Binder mutations against a GIY-YIG domain-containing protein

The target is a GIY-YIG domain-containing protein from Tenacibaculum soleae.

Target sequence: MKLLKIAISEVVNEGKKFVLDENNLISYDEFLLLKSTLFKDRGVVYFIFVEKELKYIGKSKGKNFKQRMRNHFITKNKKTASKLDKIRKEINAGKKVNLSFLLTEKESFRSVIEDELILWFKDKYELWNQQKG

Starting binder, a 73-residue minibinder: NKSKEEYKQMLDALVKEAARRGGKSPLGRDIAELQVIQKIFAYARQGVFSKKETANLIDEMVKELEKEFKKLN

The predicted pose of the binder on its target:
């Protein structure tokens, strides 16, 4: 148990460094060049930026990640998509929306890593995570 | 100006270095993959590689990185 907490802390610390580096931001068009096999059997923690400012932290199972990004950037299904509305609204306003992500070796780690990163970043940015939905 | 072949040689060297620096732990391996992917995107943004070439390179270099990780274990 203690060794697992230490390993999670190391991922969170490296994730903070990775997320803050603007050079790691990719566009949705670039994201489309990644094959789903890259994510196989992995957890994903992803980050949405508007004009290089962090706005949302989310998670996905690797097998679902491509579809989840499509749902955020492309799909018009109003029933599922309060955060989707925000991304599309920013794009329609002419703003640059980018993403980055971290992979976790075990899918089960993604929830804890997501929670820790939200807690760390919520005092530093106005995250959509603090709003409804 | 560098040729596509020279950029591919630089990527091959990057893969080996990324594996040596990060391949001993699960965290290091995950970060190394992302670093290689990000470098390929950086070259593509400069116009060196088409979209199709970029996708193929990512696939190839991730596979090469996985091979390098296995050599370290």
């Amino acid at each position: 148990m203690k060794l697992l907490k230490i390993a999670i802390s190391e991922v969170v610390n490296e994730g903070k460094k990775f997320v803050l580096d603007e050079n790691n931001l990719i566009s949705y068009d670039e994201f489309l060049l990644l094959k789903s096999t890259l994510f196989k059997d992995r957890g994903v923690v992803y980050f949405i930026f508007v004009e290089k400012e962090l706005k949302y932290i989310g998670k996905s199972k690797g097998k679902n990640f491509k579809q989840r990004m499509r749902n955020h950037f492309i799909t018009k299904n109003k029933k599922t998509a309060s955060k989707l509305d925000k991304i599309r609204k920013e794009i329609n306003a002419g703003k640059k929306v980018n993403l980055s992500f971290l992979l976790t070796e075990k899918e089960s780690f993604r929830s804890v890593i997501e929670d820790e990163l939200i807690l760390w970043f919520k005092d530093k940015y106005e995250l959509w995570n603090q709003q409804k939905g | 100006n560098k040729s596509k072949e020279e950029y591919k040689q630089m990527l091959d060297a990057l893969v080996k270095e990324a594996a040596r620096r990060g391949g001993k732990s699960p965290l290091g391996r995950d970060i190394a993959e992302l670093q290689v992917i990000q470098k390929i995107f950086a070259y593509a943004r400069q116009g060196v590689f088409s979209k199709k070439e970029t996708a193929n390179l990512i696939d190839e270099m991730v596979k090469e990185l996985e091979k390098e990780f296995k050599k370290l274990n």

Nothing here was measured in a laboratory: the structures and the effects of every mutation are computed predictions.

1. The first mutant, I40V + A55S, is predicted to boost binding relative to the starting design. Binder residue 40, in helix 2, has no steady contact with the target as either isoleucine or valine. Binder residue 55, in helix 3, packs against target Leu33 as alanine; as serine it keeps that packing and its side chain also hydrogen-bonds to the backbone of Leu33. The added polar contact probably helps, but the two mutations were not separated, so neither can claim the gain. Both are carried forward, and the baseline now has Val40 and Ser55.

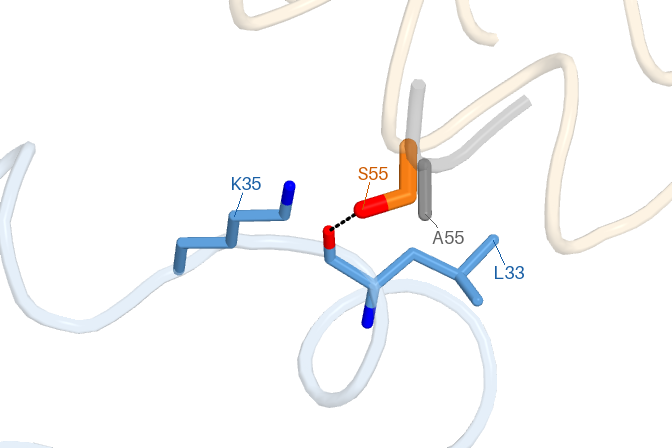
A55S in close-up beside target Leu33 and Lys35, with the old side chain in gray, the new one in orange and the target's residues in blue. Each close-up shows one of several predicted models, with close polar atoms joined by dashes; the text counts only contacts that most of the models share.

2. L34P, in the middle of binder helix 2, is predicted to destabilize the complex badly. In the baseline, Leu34 rests against target Phe18, Phe101, Leu102 and Leu103. Proline keeps only Phe101 and Leu103, and binder residues Pro26, Leu27 and Glu33 each lose a contact as well. Proline is a poor fit inside a helix, which likely explains why the damage spreads beyond position 34. The baseline is unchanged.

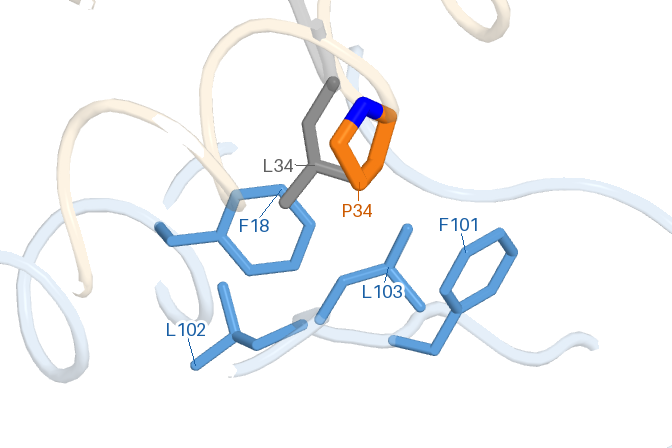
L34P in close-up, with target Phe18, Phe101, Leu102 and Leu103.

3. The mutant D30A + E33I ranks far worse than the baseline. Both residues sit in binder helix 2, where Asp30 and Glu33 each form a salt bridge with target Arg42, and Glu33 also touches Leu38. Alanine and isoleucine make no steady contact in their place, and the whole binder shifts on the target. Removing two negative charges that face a positive arginine is a plausible cause, though this mutant cannot say which loss matters more. The baseline stays as it was.

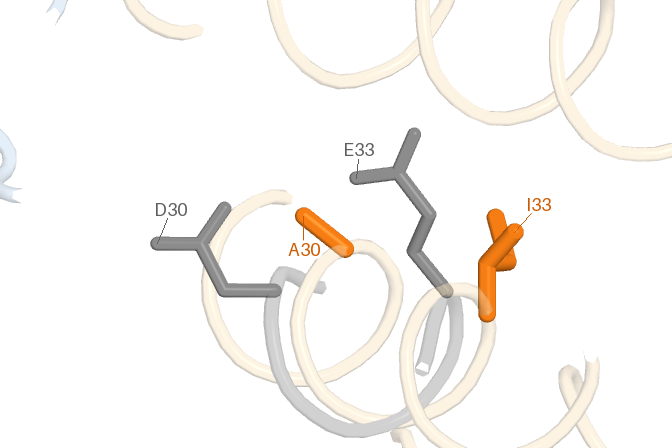
D30A + E33I, with the old binder laid onto the new pose; no target residue is close enough to be drawn.

4. E33Y + I58V also comes out far behind in the prediction. At position 33 in helix 2, tyrosine replaces glutamate's salt bridge to target Arg42 with a hydrogen bond, and packs against Arg42 and Leu103 rather than Leu38. At position 58 in helix 3, valine still packs on target Leu34, just as isoleucine does. The lost charge pairing at position 33 may be the larger problem, but the mutations were made together, so this remains an inference. Neither is kept.

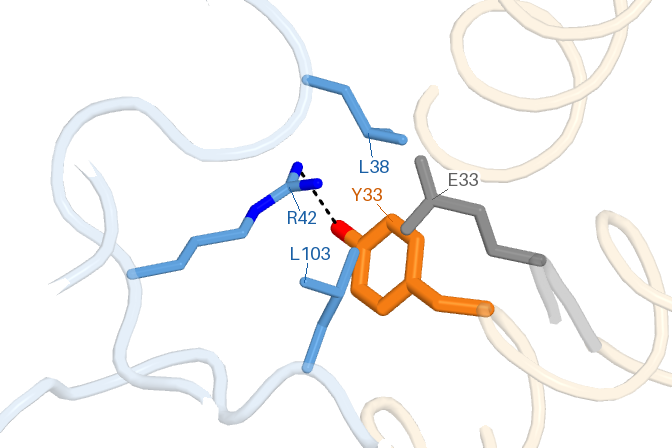
E33Y in close-up, with target Leu38, Arg42 and Leu103.

5. Q38Y, in binder helix 2, is predicted to diminish binding. The baseline's Gln38 packs against target Asn23 and Asn24, and its side chain hydrogen-bonds to the backbone of Asn23. Tyrosine keeps Asn24, lets go of Asn23, and instead reaches Phe18 and the backbone of Phe101. New contacts therefore do not guarantee a better mutant; the bulkier ring may simply suit this spot less well than glutamine. The baseline keeps Gln38.

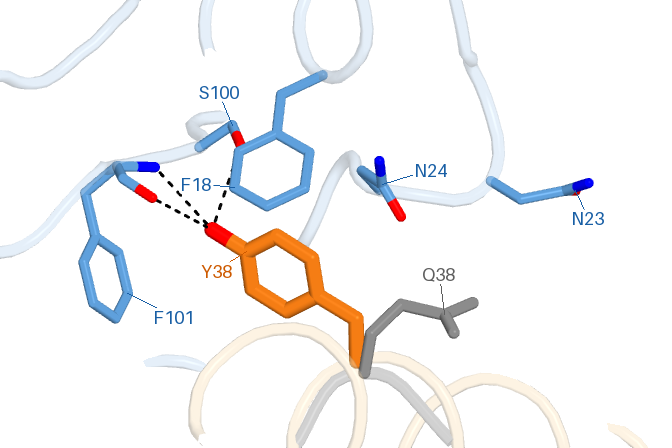
Q38Y in close-up, with target Phe18, Asn23, Asn24, Ser100 and Phe101.

6. With Q38H + F41E, both in helix 2, the complex is predicted to be strongly destabilized. Gln38 holds target Asn23 and Asn24, while Phe41 fills a mostly greasy area formed by target Ile26, Glu30, Leu33 and Leu34. For this mutant, the model cannot settle on a reliable placement of the binder, so there are no new contacts to interpret. A negative charge in place of Phe41, near target Glu30 and among nonpolar side chains, is a likely contributor, but the pair was not split. The baseline does not change.

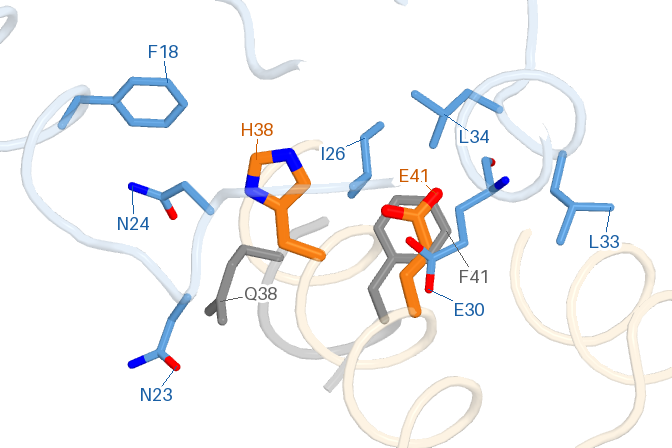
Q38H + F41E in close-up, with target Phe18, Asn23, Asn24, Ile26, Glu30, Leu33 and Leu34.

7. R45P ranks far below the baseline. Arg45, further along helix 2, forms a salt bridge with target Glu30, and its side chain hydrogen-bonds to the backbone of target Leu25. Proline can do neither, and the predicted binding arrangement becomes unreliable. The loss of the positive charge and proline's poor fit in a helix could both contribute; this mutant does not tell them apart. Arg45 stays.

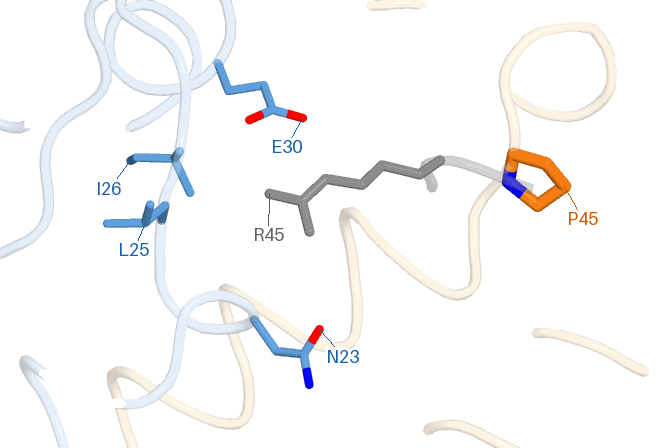
R45P in close-up, with target Asn23, Leu25, Ile26 and Glu30.

8. L34F returns to the middle of helix 2, and this mutant comes out ahead in the prediction. Where Leu34 touches target Phe18, Phe101, Leu102 and Leu103, phenylalanine packs against Phe18, Asn24, Ile26, Ser100 and Phe101. Elsewhere, binder Ser25 and Gln35 gain hydrogen bonds to target Glu14 and Asn24, while Asp30 loses its salt bridge with Arg42. A larger, aromatic side chain seems to suit this nonpolar patch. The mutation is carried forward, so the baseline now has Phe34 along with Val40 and Ser55.

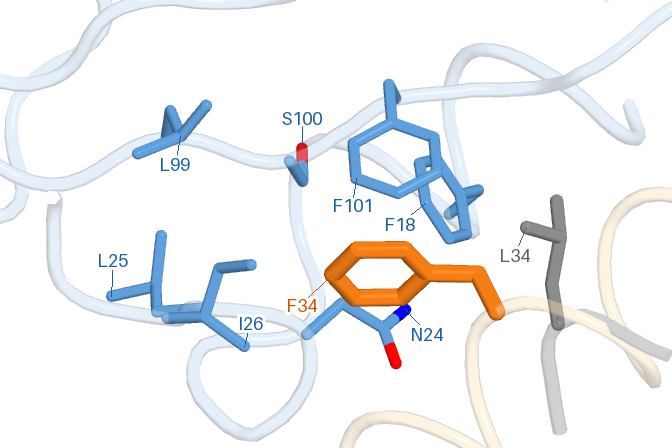
L34F in close-up, with target Phe18, Asn24, Leu25, Ile26, Leu99, Ser100 and Phe101.

9. F34Y ranks about level with the new baseline. Tyrosine keeps the packing on target Phe18, Asn24, Ser100 and Phe101, gives up Ile26, and gains a side-chain hydrogen bond to the backbone of Asn24. Nearby, the salt bridge between binder Asp30 and target Arg42 reappears, while Gln35 loses its hydrogen bond to Asn24. Tyrosine retains the aromatic ring, which probably explains why so little changes. With no clear gain, Phe34 remains in the baseline.

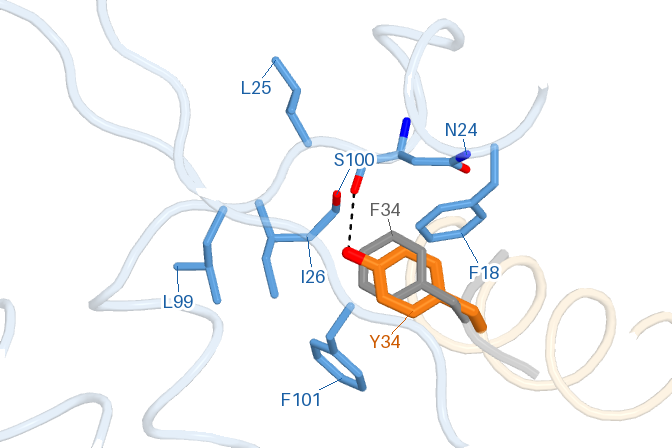
F34Y in close-up, with target Phe18, Asn24, Leu25, Ile26, Leu99, Ser100 and Phe101.

10. D59Y, in binder helix 3, is predicted to leave binding roughly unchanged. Asp59 packs on target Lys35 and forms a salt bridge with it. Tyrosine gives up the charge pairing but still packs on Lys35, and it adds contact with target Leu38. The extra nonpolar contact may offset the lost salt bridge. Asp59 stays in the baseline.

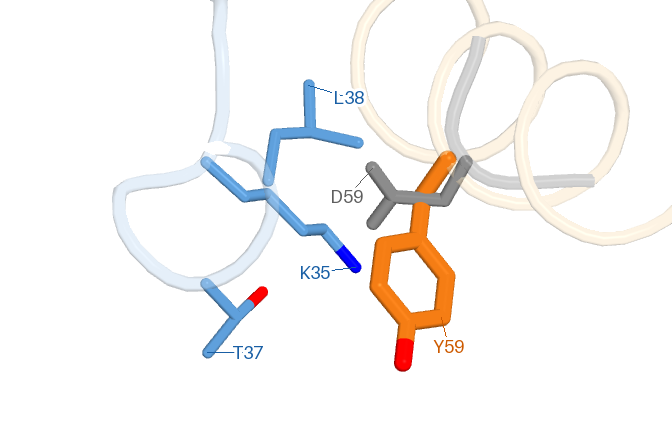
D59Y in close-up, with target Lys35, Thr37 and Leu38.

11. The mutant F34Q + R45M is predicted to bind far less well than the baseline. It replaces two helix 2 residues: Phe34, which sits in the patch around target Phe18 and Phe101, and Arg45, which pairs with target Glu30 and the backbone of Leu25. The model finds no dependable arrangement for the result, so its contacts cannot be read. Glutamine lacks the aromatic ring and methionine lacks the positive charge; either loss could matter, and they were not tested apart here. Both original residues are retained.

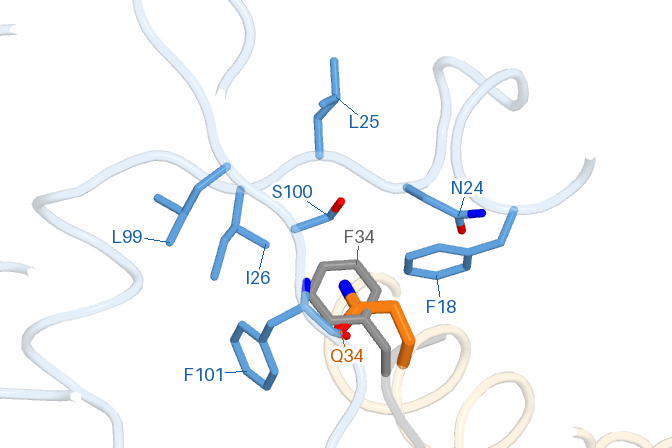
F34Q, with the mutant laid onto the earlier design's pose, near target Phe18, Asn24, Leu25, Ile26, Leu99, Ser100 and Phe101.

12. F41Y adds just one hydroxyl group, yet it falls far behind in the prediction. Phe41, in helix 2, packs against target Ile26, Glu30, Leu33 and Leu34. The tyrosine mutant gives no trustworthy placement, so its own contacts are unknown. The added polar group may be poorly tolerated among these mainly nonpolar neighbors. The contrast with position 34 is instructive: there, the same exchange made little difference. Phe41 stays.

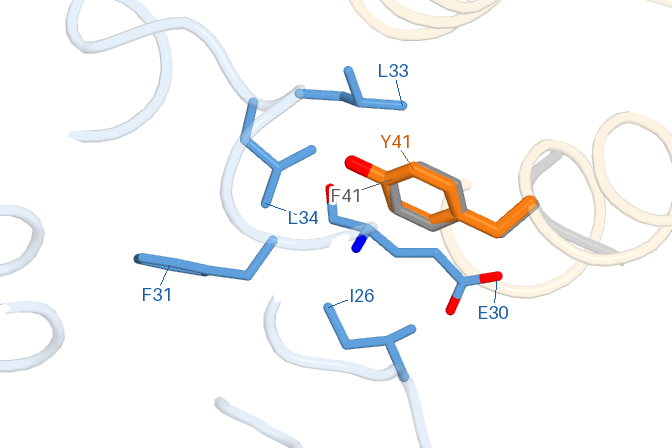
F41Y, with the mutant laid onto the earlier design's pose, near target Ile26, Glu30, Phe31, Leu33 and Leu34.

13. T54L, in helix 3, is predicted to destabilize the complex severely. The mutated residue's own contact hardly explains this, since threonine and leucine both pack on target Leu33. The changes lie around it: binder Ser55 loses its hydrogen bond to the backbone of Leu33, Asn56 loses one to Lys35, and Ser25 loses one to Glu14. Leucine's extra bulk may disturb its neighbors, although Asp30 regains its salt bridge with Arg42. The baseline keeps Thr54.

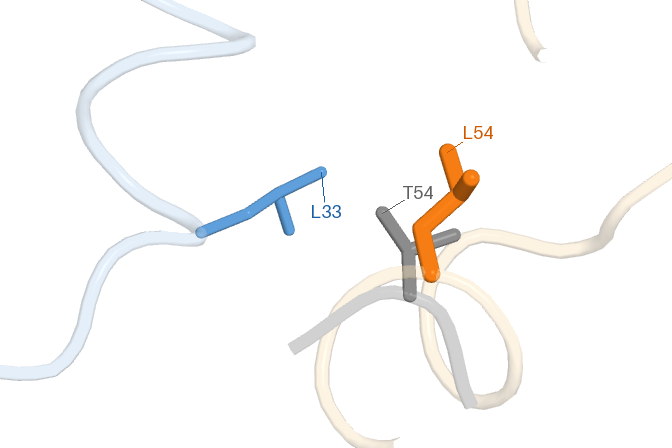
T54L in close-up, with target Leu33.

14. D30A, now tested alone in helix 2, ranks about the same as the baseline. Since L34F entered the design, Asp30 has packed on target Leu102 without a salt bridge to Arg42, and alanine keeps that packing. Binder Arg29 gains a salt bridge with target Glu105, while Ser25 loses its hydrogen bond to Glu14. With no charge pairing left to lose at position 30, a small effect is reasonable. Asp30 is kept.

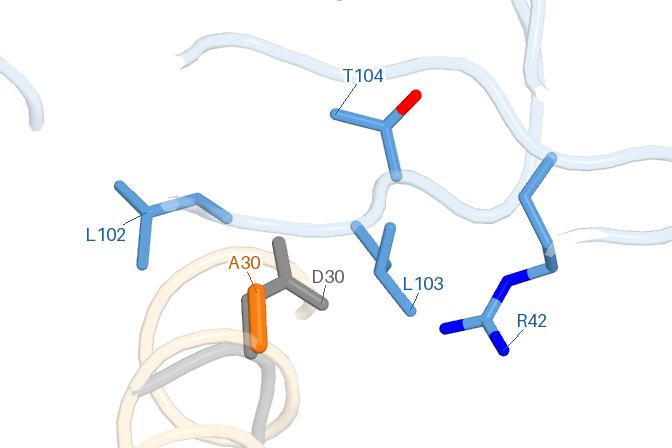
D30A in close-up, with target Arg42, Leu102, Leu103 and Thr104.

15. L27F + G28D, near the start of helix 2, ranks far worse. Leu27 packs on target Val11 and Glu14; phenylalanine keeps both and adds Gly15, Leu102 and Ile113. Gly28 lies near Glu14 with hardly any contact, and aspartate places a second negative charge beside that glutamate. Repulsion between like charges is a likely cost, but the pair was not separated, so the larger ring is not cleared of blame. The baseline is unchanged.

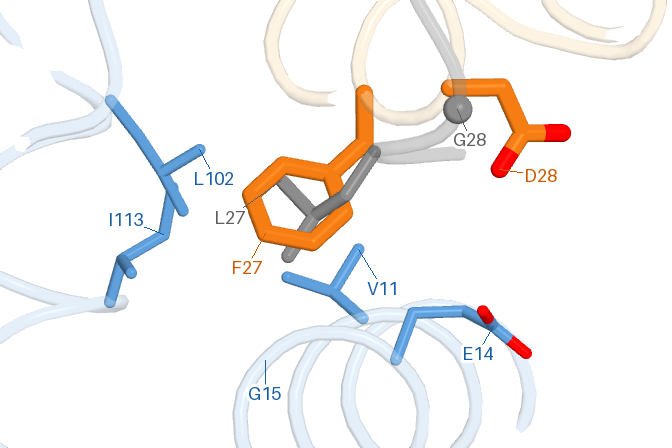
L27F + G28D in close-up, with target Val11, Glu14, Gly15, Leu102 and Ile113.

16. F34S is predicted to weaken binding plainly. Phenylalanine's contacts with target Phe18, Asn24, Ile26, Ser100 and Phe101 all disappear. Serine packs on Leu102 instead, its side chain hydrogen-bonds to the backbone of Leu103, and the binder shifts. Asp30 regains its salt bridge with Arg42, but that does not rescue the mutant. A small polar side chain probably cannot replace the ring's nonpolar contact. Phe34 stays.

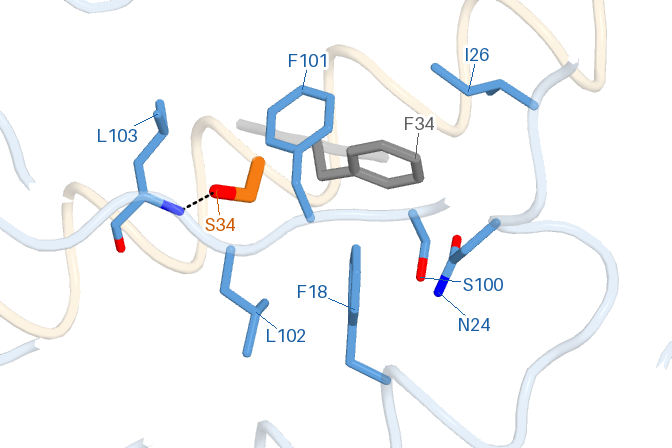
F34S in close-up, with target Phe18, Asn24, Ile26, Ser100, Phe101, Leu102 and Leu103.

17. S55D, in helix 3, comes out far behind in the prediction. Ser55 packs on target Leu33, and its side chain hydrogen-bonds to that residue's backbone. With aspartate, the model no longer gives a reliable pose, so no replacement contact can be described. Aspartate is larger than serine and negatively charged, and either property may be unwelcome here. The baseline keeps Ser55.

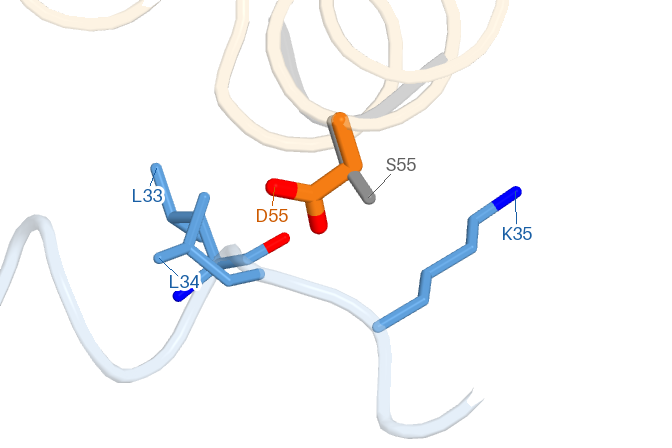
S55D, with the mutant laid onto the earlier design's pose, near target Leu33, Leu34 and Lys35.

18. F34N is predicted to diminish binding severely. Asparagine still touches target Phe18 but loses Asn24, Ile26, Ser100 and Phe101. It picks up Leu102 and Leu103, including a side-chain hydrogen bond to the backbone of Leu103, as the binder shifts. New salt bridges from binder Arg29 to Glu105 and from Asp30 to Arg42 do not make up the difference. As with serine, the likely shortfall is nonpolar contact. Phe34 is retained.

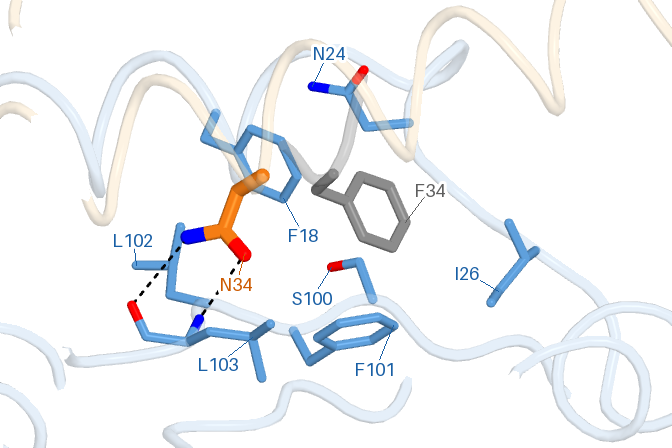
F34N in close-up, with target Phe18, Asn24, Ile26, Ser100, Phe101, Leu102 and Leu103.

19. D30M, in helix 2, makes little difference to predicted binding. Aspartate packs on target Leu102; methionine packs on Leu102, Leu103, Thr104 and Ile113, while binder Ser25 loses its hydrogen bond to Glu14. The longer nonpolar side chain gains contacts without a clear benefit, and the contacts do not show why. Asp30 remains.

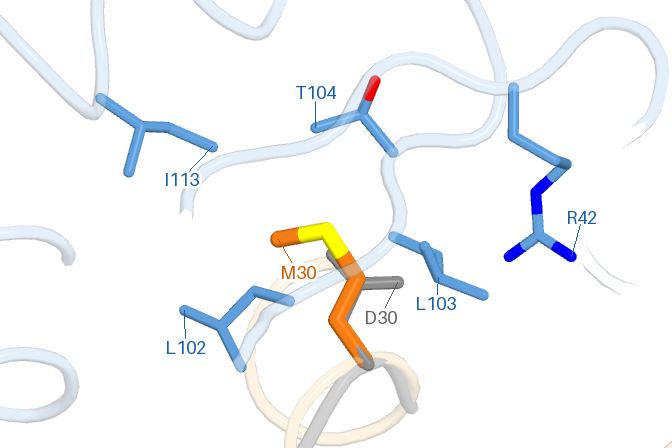
D30M in close-up, with target Arg42, Leu102, Leu103, Thr104 and Ile113.

The overall best is therefore the baseline reached with L34F, which combines I40V, A55S and L34F. It is predicted to bind far better than the starting design.

Final binder: NKSKEEYKQMLDALVKEAARRGGKSPLGRDIAEFQVIQKVFAYARQGVFSKKETSNLIDEMVKELEKEFKKLN

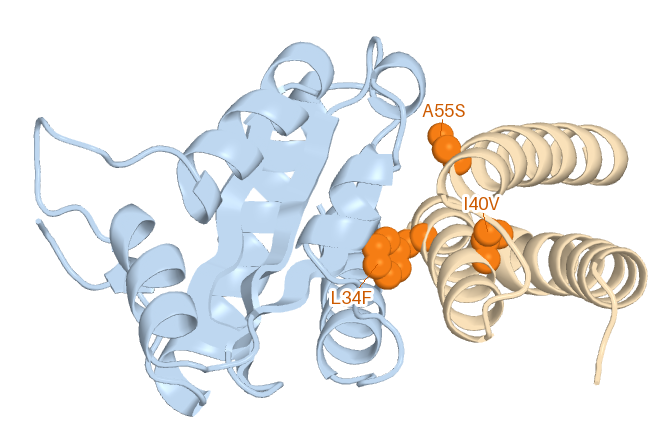
The whole final complex, with the target in pale blue, the binder in pale orange and the side chains that differ from the start as orange spheres.

What this target wants from a binder, as far as the predictions show, is a helix whose middle carries an aromatic side chain into the patch around target Phe18, Ile26 and Phe101. At position 34, phenylalanine and tyrosine rank about equally and leucine ranks lower. Serine, asparagine and proline fare worse still, and glutamine does so alongside R45M.

Position 41 favors phenylalanine against target Ile26, Leu33 and Leu34; even tyrosine is predicted to be costly. Position 38 favors glutamine, which holds Asn23, over tyrosine.

Charge matters at particular places. The predictions favor a positive arginine at position 45, facing target Glu30, and a glutamate at position 33, facing Arg42, although both replacements of Glu33 came with a second mutation. Positions 30 and 59 are more forgiving: changing either one alone in the Phe34 design makes little difference.

On helix 3, small side chains are favored beside target Leu33: threonine rather than leucine at position 54, and serine rather than aspartate at position 55. Serine's advantage over alanine is less certain, because it arrived with I40V.

The predictions advise against proline within helix 2, small polar residues at position 34, and probably added negative charge near target Glu14. They also caution against judging a mutant by its new contacts alone, since several gain contacts and still rank worse.